# Recognition of an ADP-ribosyl-(dinitrogen reductase) hydrolase by a nanobody

The surface considered here, on an ADP-ribosyl-(dinitrogen reductase) hydrolase from Pseudomonadota, has two adjoining parts: a largely nonpolar helical face and a patch of strands and loops rich in polar groups. A 120-residue nanobody covers both.

Target sequence: MTQPQDNEPRFVISPKILAKLNEKHAVTEQEVIECFYNSDDGDDLEDTREQHQTLPPTLWFLAYTDKGRLLKVCFVFQEEKQTFYVKSAYEPNTAEITLFNALTGKDYYY

Starting nanobody: EVQLLESGGGEVQPGGSLRLSCAASGFTVGDYIMSWYRQAPGKQREWVSVILESGKKYYAESVKGRFTISRDNAKNTLYLQMSSLRAEDTAVYYCARISPGEGFGWEVSWGQGTLVTVKP

Co-folded model of the target and the binder:
Amino acid sequence: MTQPQDNEPRFVISPKILAKLNEKHAVTEQEVIECFYNSDDGDDLEDTREQHQTLPPTLWFLAYTDKGRLLKVCFVFQEEKQTFYVKSAYEPNTAEITLFNALTGKDYYY
Amino acid sequence: EVQLLESGGGEVQPGGSLRLSCAASGFTVGDYIMSWYRQAPGKQREWVSVILESGKKYYAESVKGRFTISRDNAKNTLYLQMSSLRAEDTAVYYCARISPGEGFGWEVSWGQGTLVTVKP
């Protein structure tokens, strides 16, 4: 069994956030990880709303899980640790799909 | 109270033009993301166009080059100029406001819709 390499992505979902994802949204940690691997590079959008202005900024994207479930994933990436800190994940609504497709030129649908 | 009232729908021949209007009250259209959607009989509602607070405009591929979204902040009104209309453009057209929701989410406020019929 090989050890993980230093160049592999690192993901952190706190126990409190993971419990909320499971209970409120029926989203598993595996589904979130699949979305990170299935997303297109460079399609991350910044959440610029006042209550979500963070350093580093909070970003979001849409992606399908391996079984085809569409999710919105919100996260912060810390360059020093090369780590994605997951803030939320859930099925997007019409507005979020509209915004993502308009701004990225993609054609996600539910 | 947020209200969106669409008008300007009607019957038109293929290749024709219509301008839809959406009169807004309870908010200023320039302060929000505004959008047009449409719903053909028996189909799900689909996105047509969006204008951001900045004034940047985006279009679904099926309407690019034929439809133009705009707003007039003085009249508090959103517009959709439709040209080169086709039978597949027949639908009820909805004005929508996209606004911040709880947490990381967004919300949509809908108008009542206006019917556009492109006669075959």
């Amino acid at each position: 069994m090989t050890q993980p390499q230093d160049n592999e992505p690192r993901f952190v979902i706190s126990p409190k956030i993971l419990a909320k994802l499971n209970e409120k949204h029926a989203v598993t940690e595996q589904e979130v990880i699949e979305c990170f691997y299935n997303s297109d590079d460079g399609d991350d959008l910044e959440d610029t709303r006042e209550q979500h202005q963070t350093l580093p900024p909070t970003l979001w994207f849409l992606a399908y899980t391996d079984k085809g479930r569409l999710l919105k994933v919100c996260f912060v990436f810390q360059e020093e640790k090369q780590t994605f800190y997951v803030k939320s994940a859930y099925e997007p609504n019409t507005a979020e799909i509209t915004l993502f497709n308009a701004l990225t030129g993609k054609d996600y649908y539910y | 109270e947020v209200q969106l009232l669409e008008s300007g729908g009607g019957e038109v021949q293929p290749g024709g033009s219509l301008r839809l209007s959406c009169a807004a009250s309870g908010f200023t259209v320039g302060d929000y993301i505004m959008s047009w959607y449409r719903q053909a009989p028996g189909k799900q509602r689909e996105w047509v166009s969006v204008i951001l607070e900045s004034g940047k405009k985006y279009y679904a591929e099926s309407v690019k080059g034929r439809f133009t979204i705009s707003r007039d902040n003085a009249k508090n009104t959103l517009y959709l100029q439709m040209s080169s209309l086709r039978a597949e453009d027949t639908a009820v057209y909805y004005c929508a406001r996209i606004s911040p929701g709880e947490g990381f989410g967004w919300e949509v406020s809908w108008g009542q819709g206006t019917l556009v019929t492109v006669k075959p």

All structures and binding outcomes are predictions, with no experimental measurements behind them. Numbering is sequential along each chain and follows no antibody scheme.

Initially, the nanobody meets target T94, A95, T98, L99, A102 and L103, along the helix, with I33 (CDR1), Y37 and W47 (framework), Y58 (CDR2), and I98 and V108 (CDR3). CDR3 residues 103–106 hydrogen-bond to the target through their backbone, while the F104 ring lies against target H52, T58, C74, K87 and S88. Each mutant is compared with the baseline, the best design up to that point.

## The CDR3 tip

The I33→W/Y58→V/F104→H mutant is predicted to bind much less strongly than the baseline. The original residues touch target L99, the A102/L103 pair and the site around C74, respectively. The mutant cannot be placed reliably on the target, so its contacts are unknown and no single mutation can be blamed.

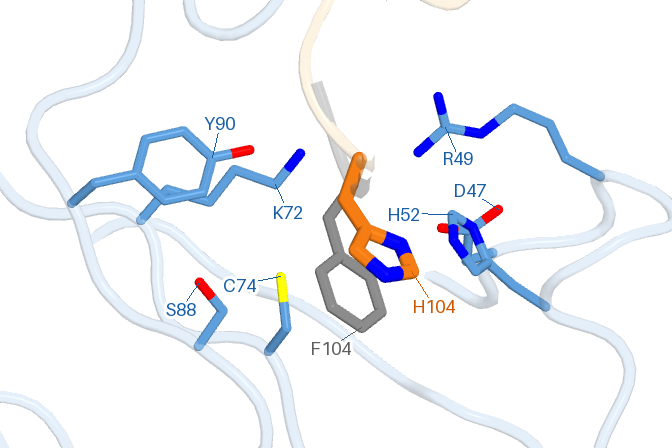
F104→H, laid onto the earlier pose, near target H52, C74 and S88, with the old side chain gray, the new one orange and target residues blue. In every panel, a dashed line is a polar contact in that particular model; the text counts only contacts that most of the models share.

For G103→Q/F104→D/G105→E, computed binding is much lower. These positions originally make backbone hydrogen bonds to target R49, H52, K72 and Y90, and again no dependable pose emerges. Losing a ring and two flexible glycines while adding two acids may be more than the loop tolerates.

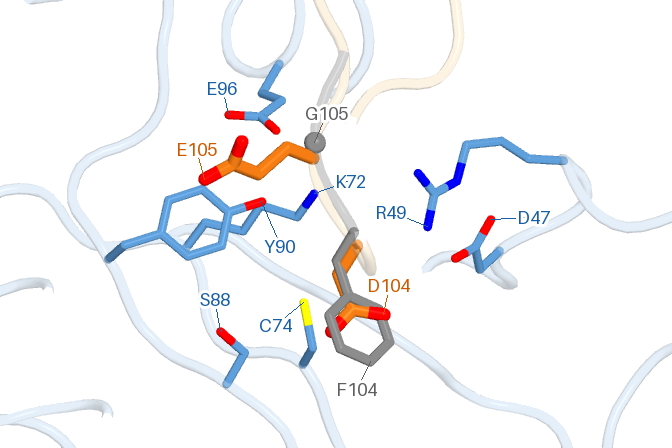
F104→D/G105→E with target D47, R49, K72 and E96.

The modelled affinity conferred by G105→Q roughly equals that of the baseline, which is retained. Glutamine preserves the backbone bonds to target R49 and Y90 and adds packing against Y90. The position evidently has room for a side chain, although this extra contact brings no clear benefit.

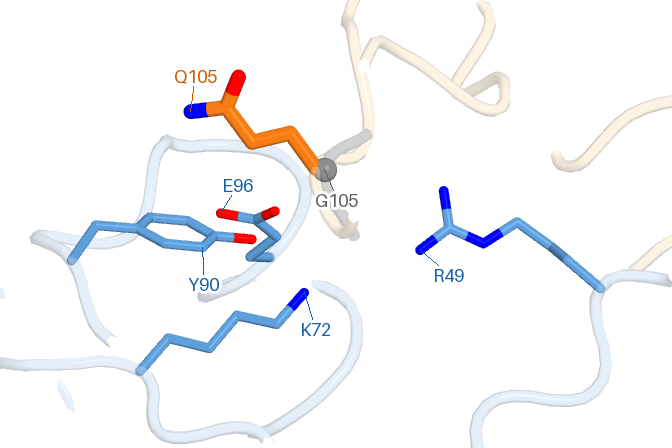
G105→Q with target R49, K72, Y90 and E96.

Taken as a pair, G105→R/W106→Y appears to favor predicted binding greatly, and the mutant becomes the baseline. R105 lies against target Y90, hydrogen-bonds to the E91 backbone and forms a salt bridge with E96. Like the tryptophan, Y106 touches target E96 and L99 and makes backbone bonds to N93 and E96, though it loses contact with R49 in this model. The new charge pair is a plausible source of the gain, but the two mutations are not separated.

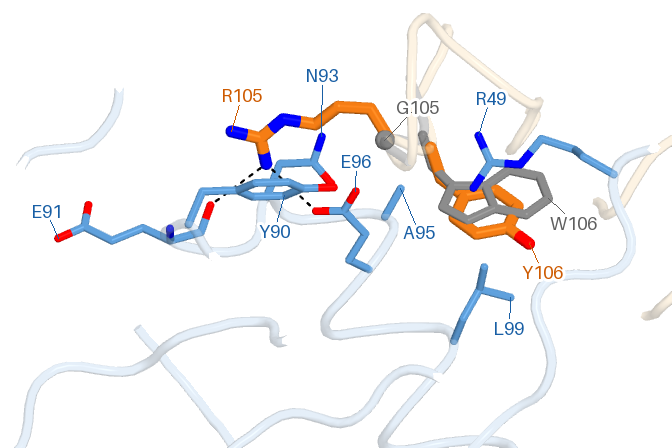
G105→R/W106→Y with target Y90, E91, E96 and L99.

Within the nanobody, G30→E/G103→D/V108→L increases the expected affinity, and all three mutations are carried forward. Where glycine offers only backbone bonds to target R49 and H52, D103 forms a salt bridge with K20, a hydrogen bond to S88 and a backbone bond to Y90. The longer L108 reaches target T94 as well as A95. Either may contribute, whereas CDR1 position 30 makes no lasting contact before or after.

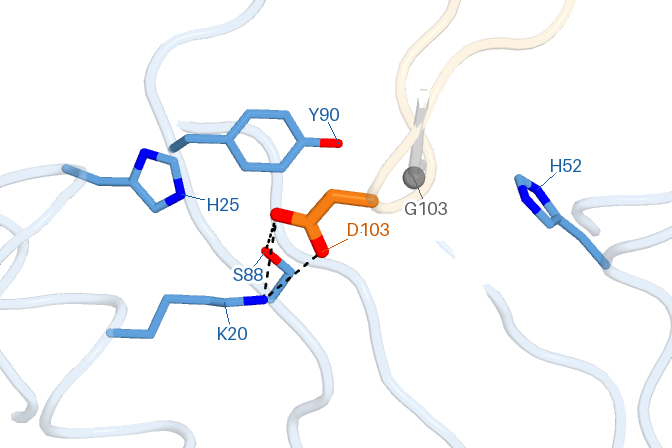
G103→D with target K20, H25, S88 and Y90.

The F104→V mutant is predicted to bind less strongly than this baseline. Valine retains only the packing against target C74 and the backbone bond to K72, giving up T58, K87 and S88 and the bonds to R49 and Y90. The ring therefore seems both to fill the site and to position the surrounding backbone.

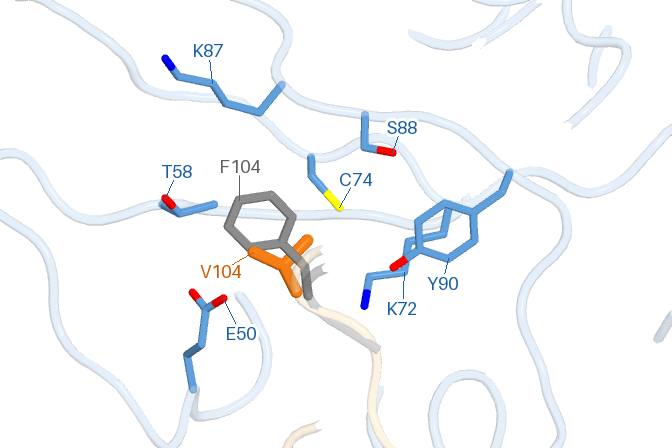
F104→V with target T58, K72, C74, K87 and S88.

## The helical face

For V50→A, in CDR2, computed binding is much lower. Valine only grazes target T98, L99 and A102, and alanine has no stable contact. Elsewhere, binder P100 leaves target R49 and binder D103 changes backbone partners. The direct contacts hardly explain so large a loss; valine may instead support neighboring nanobody residues.

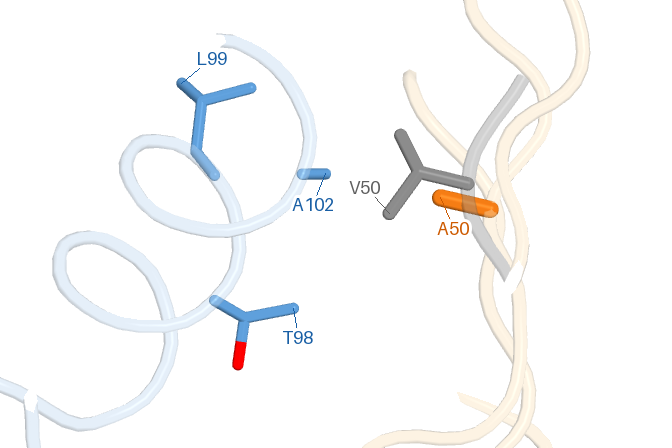
V50→A with target T98, L99 and A102.

The modelled affinity conferred by Y58→M about equals that of the baseline, so tyrosine stays. Both side chains rest on target A102 and L103, suggesting that nonpolar contact matters more here than a ring or hydroxyl.

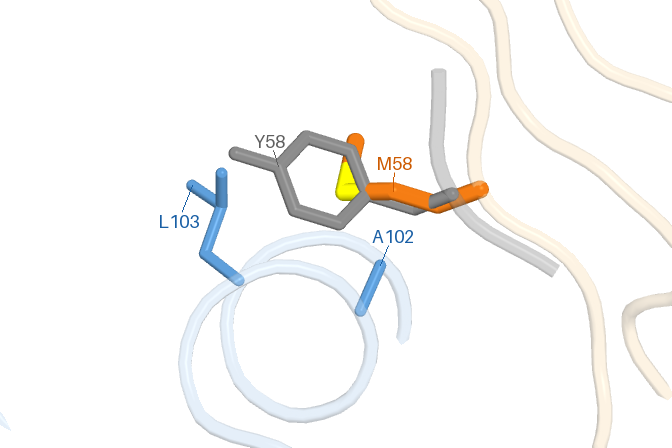
Y58→M with target A102 and L103.

Taken together, R105→K/L108→T appears to disfavor predicted binding strongly. Lysine keeps the charge and the packing against target Y90, but makes neither the E96 salt bridge nor the E91 bond, perhaps because these need arginine's longer, forked end. The smaller, polar T108 loses target T94 and scarcely reaches A95. Binder Y37 and I98 also lose contacts along the helix, so the cost may be shared.

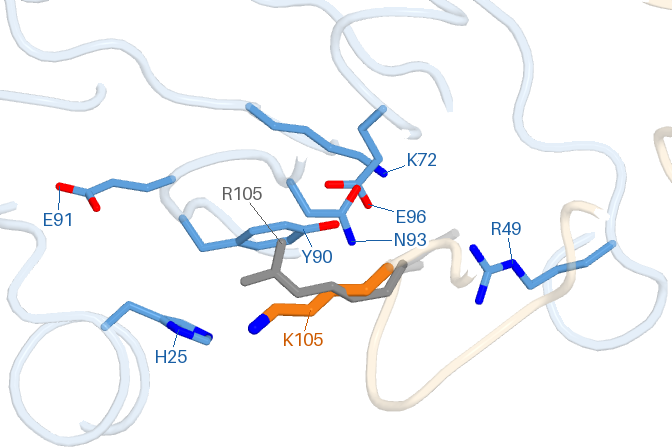
R105→K with target Y90, E91 and E96.

At the base of CDR3, I98→F increases the expected affinity and joins the baseline. Phenylalanine touches the same target residues, A95 and L99, and probably covers them more fully. The interface also adjusts: binder L52 gains contact with target L103, and binder E53 and D103 gain hydrogen bonds to target T48 and H25, respectively. Framework Y37 meanwhile releases target T94 and T98.

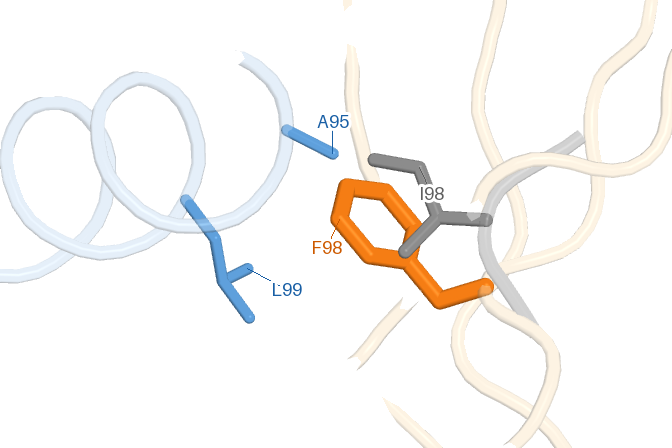
I98→F with target A95 and L99.

## The sites around target C74 and L99

The L52→K/E53→L/F104→W mutant is predicted to bind much less strongly than the baseline. In CDR2, K52 still touches target L103, while L53 cannot keep the hydrogen bond to T48. W104 retains the phenylalanine's contacts and adds target D47. The lost bond, a charge beside leucine or crowding by the indole could each be responsible.

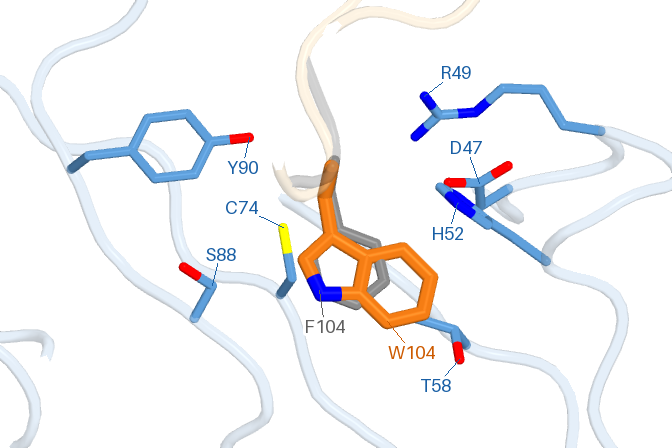
F104→W with target D47, H52, T58 and C74.

For F104→Y, computed binding is essentially steady, and phenylalanine is kept. Tyrosine reproduces the packing around target C74 and all three backbone bonds, consistent with a site that suits a six-membered ring and gains little from a hydroxyl.

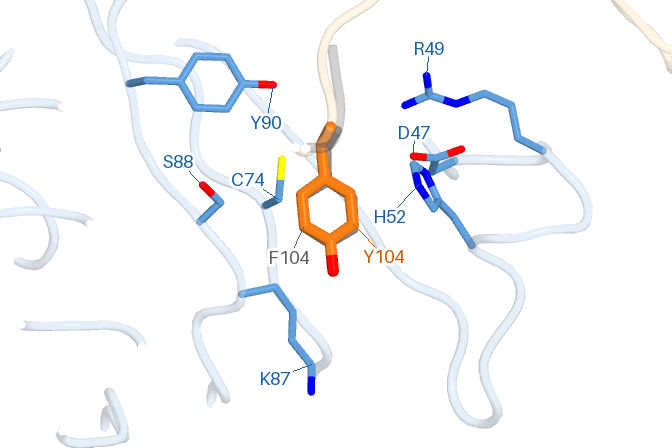
F104→Y with target H52, C74, K87 and S88.

The modelled affinity conferred by F98→W trails that of the baseline. Tryptophan still covers target A95 and L99, but binder I33 loses its own contact with L99. Since phenylalanine outperforms both isoleucine and tryptophan, the position seems to have an optimal size, beyond which a neighbor is displaced.

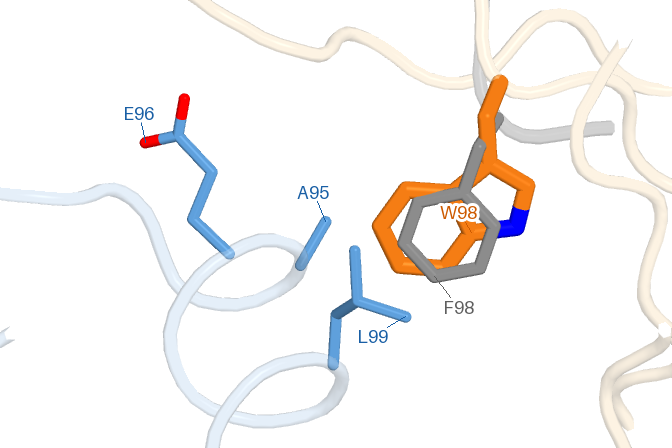
F98→W with target A95, E96 and L99.

## CDR3 and the surrounding polar surface

In combination, Y58→L/G101→R/F104→D appears to disfavor predicted binding strongly. L58 maintains contact with target A102 and L103, and R101 loses the glycine's marginal contact with R49. D104 gives up the ring's packing and puts a negative charge near target D47, while binder R105 loses its salt bridge. Position 104 is the likeliest cause, though it is not isolated here.

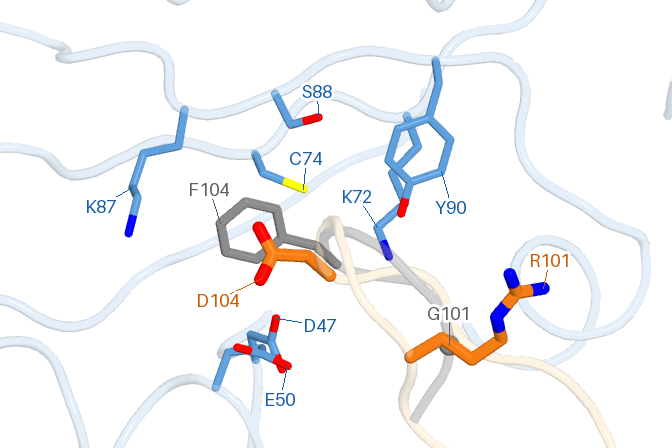
G101→R/F104→D with target D47, K72 and C74.

Within CDR3, the double reversion D103→G/R105→G decreases the expected affinity. G105 keeps the backbone bonds to target R49 and Y90, but the salt bridges to K20 and E96 disappear, as do the bonds to H25, S88 and E91. Together, these side chains seem to add something the backbone cannot supply.

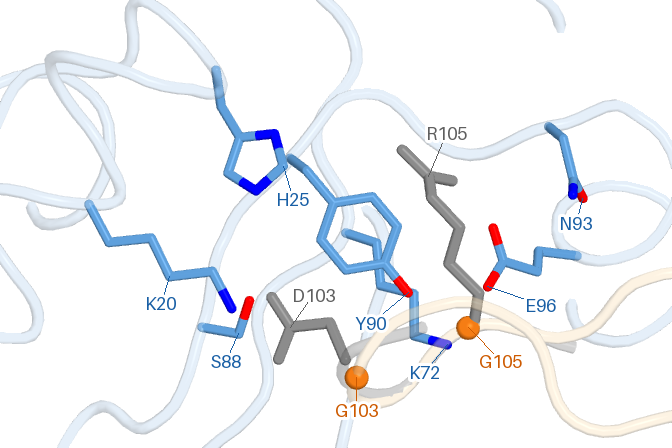
D103→G/R105→G with target K20, H25, S88 and E96.

The F104→N/Y106→F mutant is predicted to bind less strongly than the baseline. N104 keeps the backbone bonds and gains a hydrogen bond to target E50, but its packing shrinks to C74 alone. F106 preserves the tyrosine's contacts, which now include target R49 and W60, and adds D47. As with valine, reduced packing at position 104 is the more probable explanation.

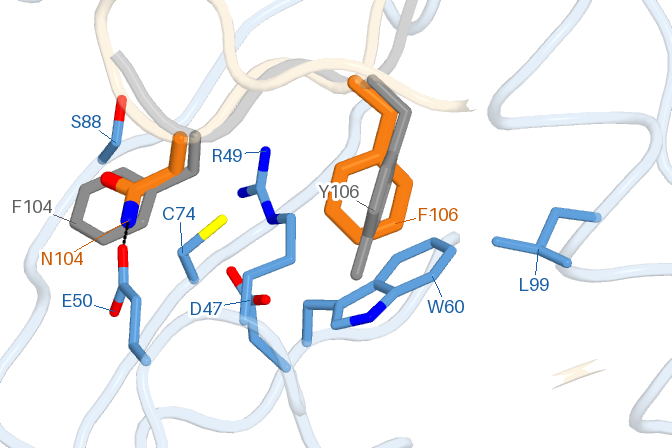
F104→N/Y106→F with target E50, W60, C74 and L99.

For D103→S/Y106→H, computed binding is much lower. The nanobody shifts on the target, and S103 keeps none of the aspartate's interactions. H106 leaves the site formed by target R49, W60, E96 and L99 and merely brushes D44, L45, E46 and L103. Binder L52 and E53 also lose their contacts, suggesting that one or both mutated positions help fix the overall orientation.

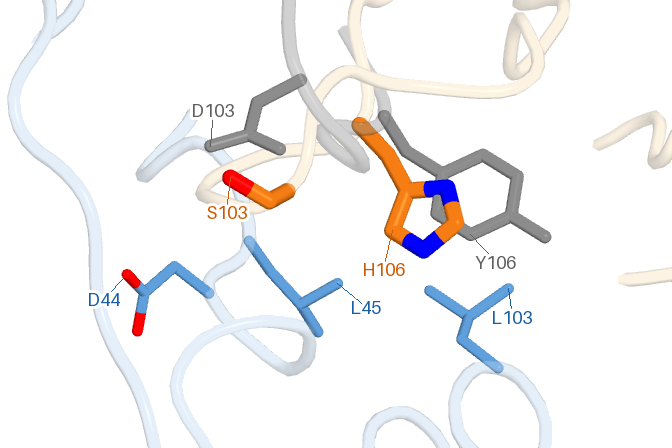
D103→S/Y106→H with target D44, L45 and L103, the old binder laid onto the new pose.

The modelled affinity conferred by E53→L/P100→M/D103→Y falls far behind that of the baseline. L53 exchanges the hydrogen bond to target T48 for contact with R49, and M100 packs against D47 and R49, where proline only skims R49. Y103 touches target K20 but loses the salt bridge and the bonds to H25 and S88. Binder F104 and R105 also lose their backbone bonds to target R49. Added bulk seems a poor substitute for polar pairing on this surface.

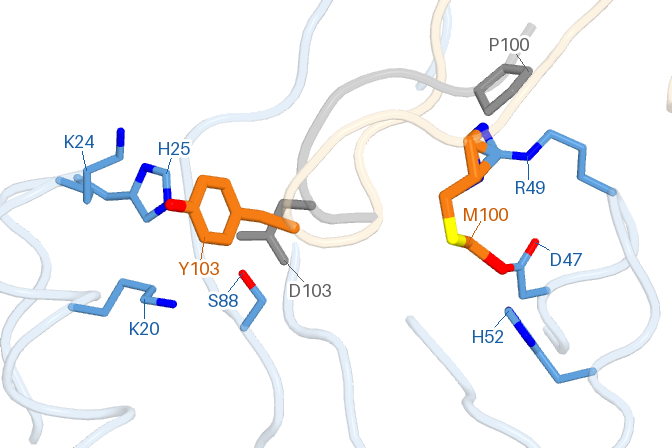
P100→M/D103→Y with target K20, H25, D47 and R49.

## The interface as a whole

The best design carries G30→E/I98→F/G103→D/G105→R/W106→Y/V108→L. Its interface is modelled with confidence, and it is predicted to bind far more strongly than the starting nanobody.

Final sequence: EVQLLESGGGEVQPGGSLRLSCAASGFTVEDYIMSWYRQAPGKQREWVSVILESGKKYYAESVKGRFTISRDNAKNTLYLQMSSLRAEDTAVYYCARFSPGEDFRYELSWGQGTLVTVKP

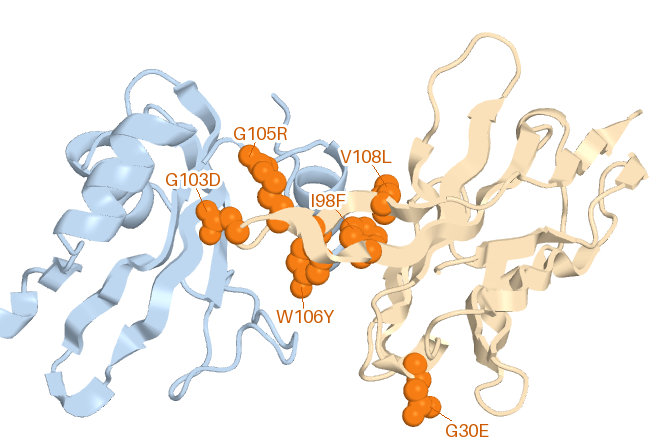
The whole final complex, with the target pale blue, the nanobody pale orange and side chains that differ from the start as orange spheres.

The predictions favor an interface centered on binder positions 103–106, with their backbone hydrogen bonds intact. They support aspartate at 103, facing target K20, H25 and S88; phenylalanine or tyrosine at 104, against target C74 and its neighbors; arginine at 105, reaching target E91 and E96; and an aromatic residue such as tyrosine at 106, beside target W60 and L99. Of these preferences, only that at 104 rests on single mutations.

Against the helix, the predictions favor nonpolar binder side chains of suitable size: phenylalanine at 98, valine at 50, tyrosine or methionine at 58 and, less certainly, leucine at 108. They argue against shrinking positions 50 or 104 and against tryptophan at 98. The combined mutants further suggest avoiding an acid at 104, near target D47, and any exchange that sacrifices the salt bridges to target K20 and E96.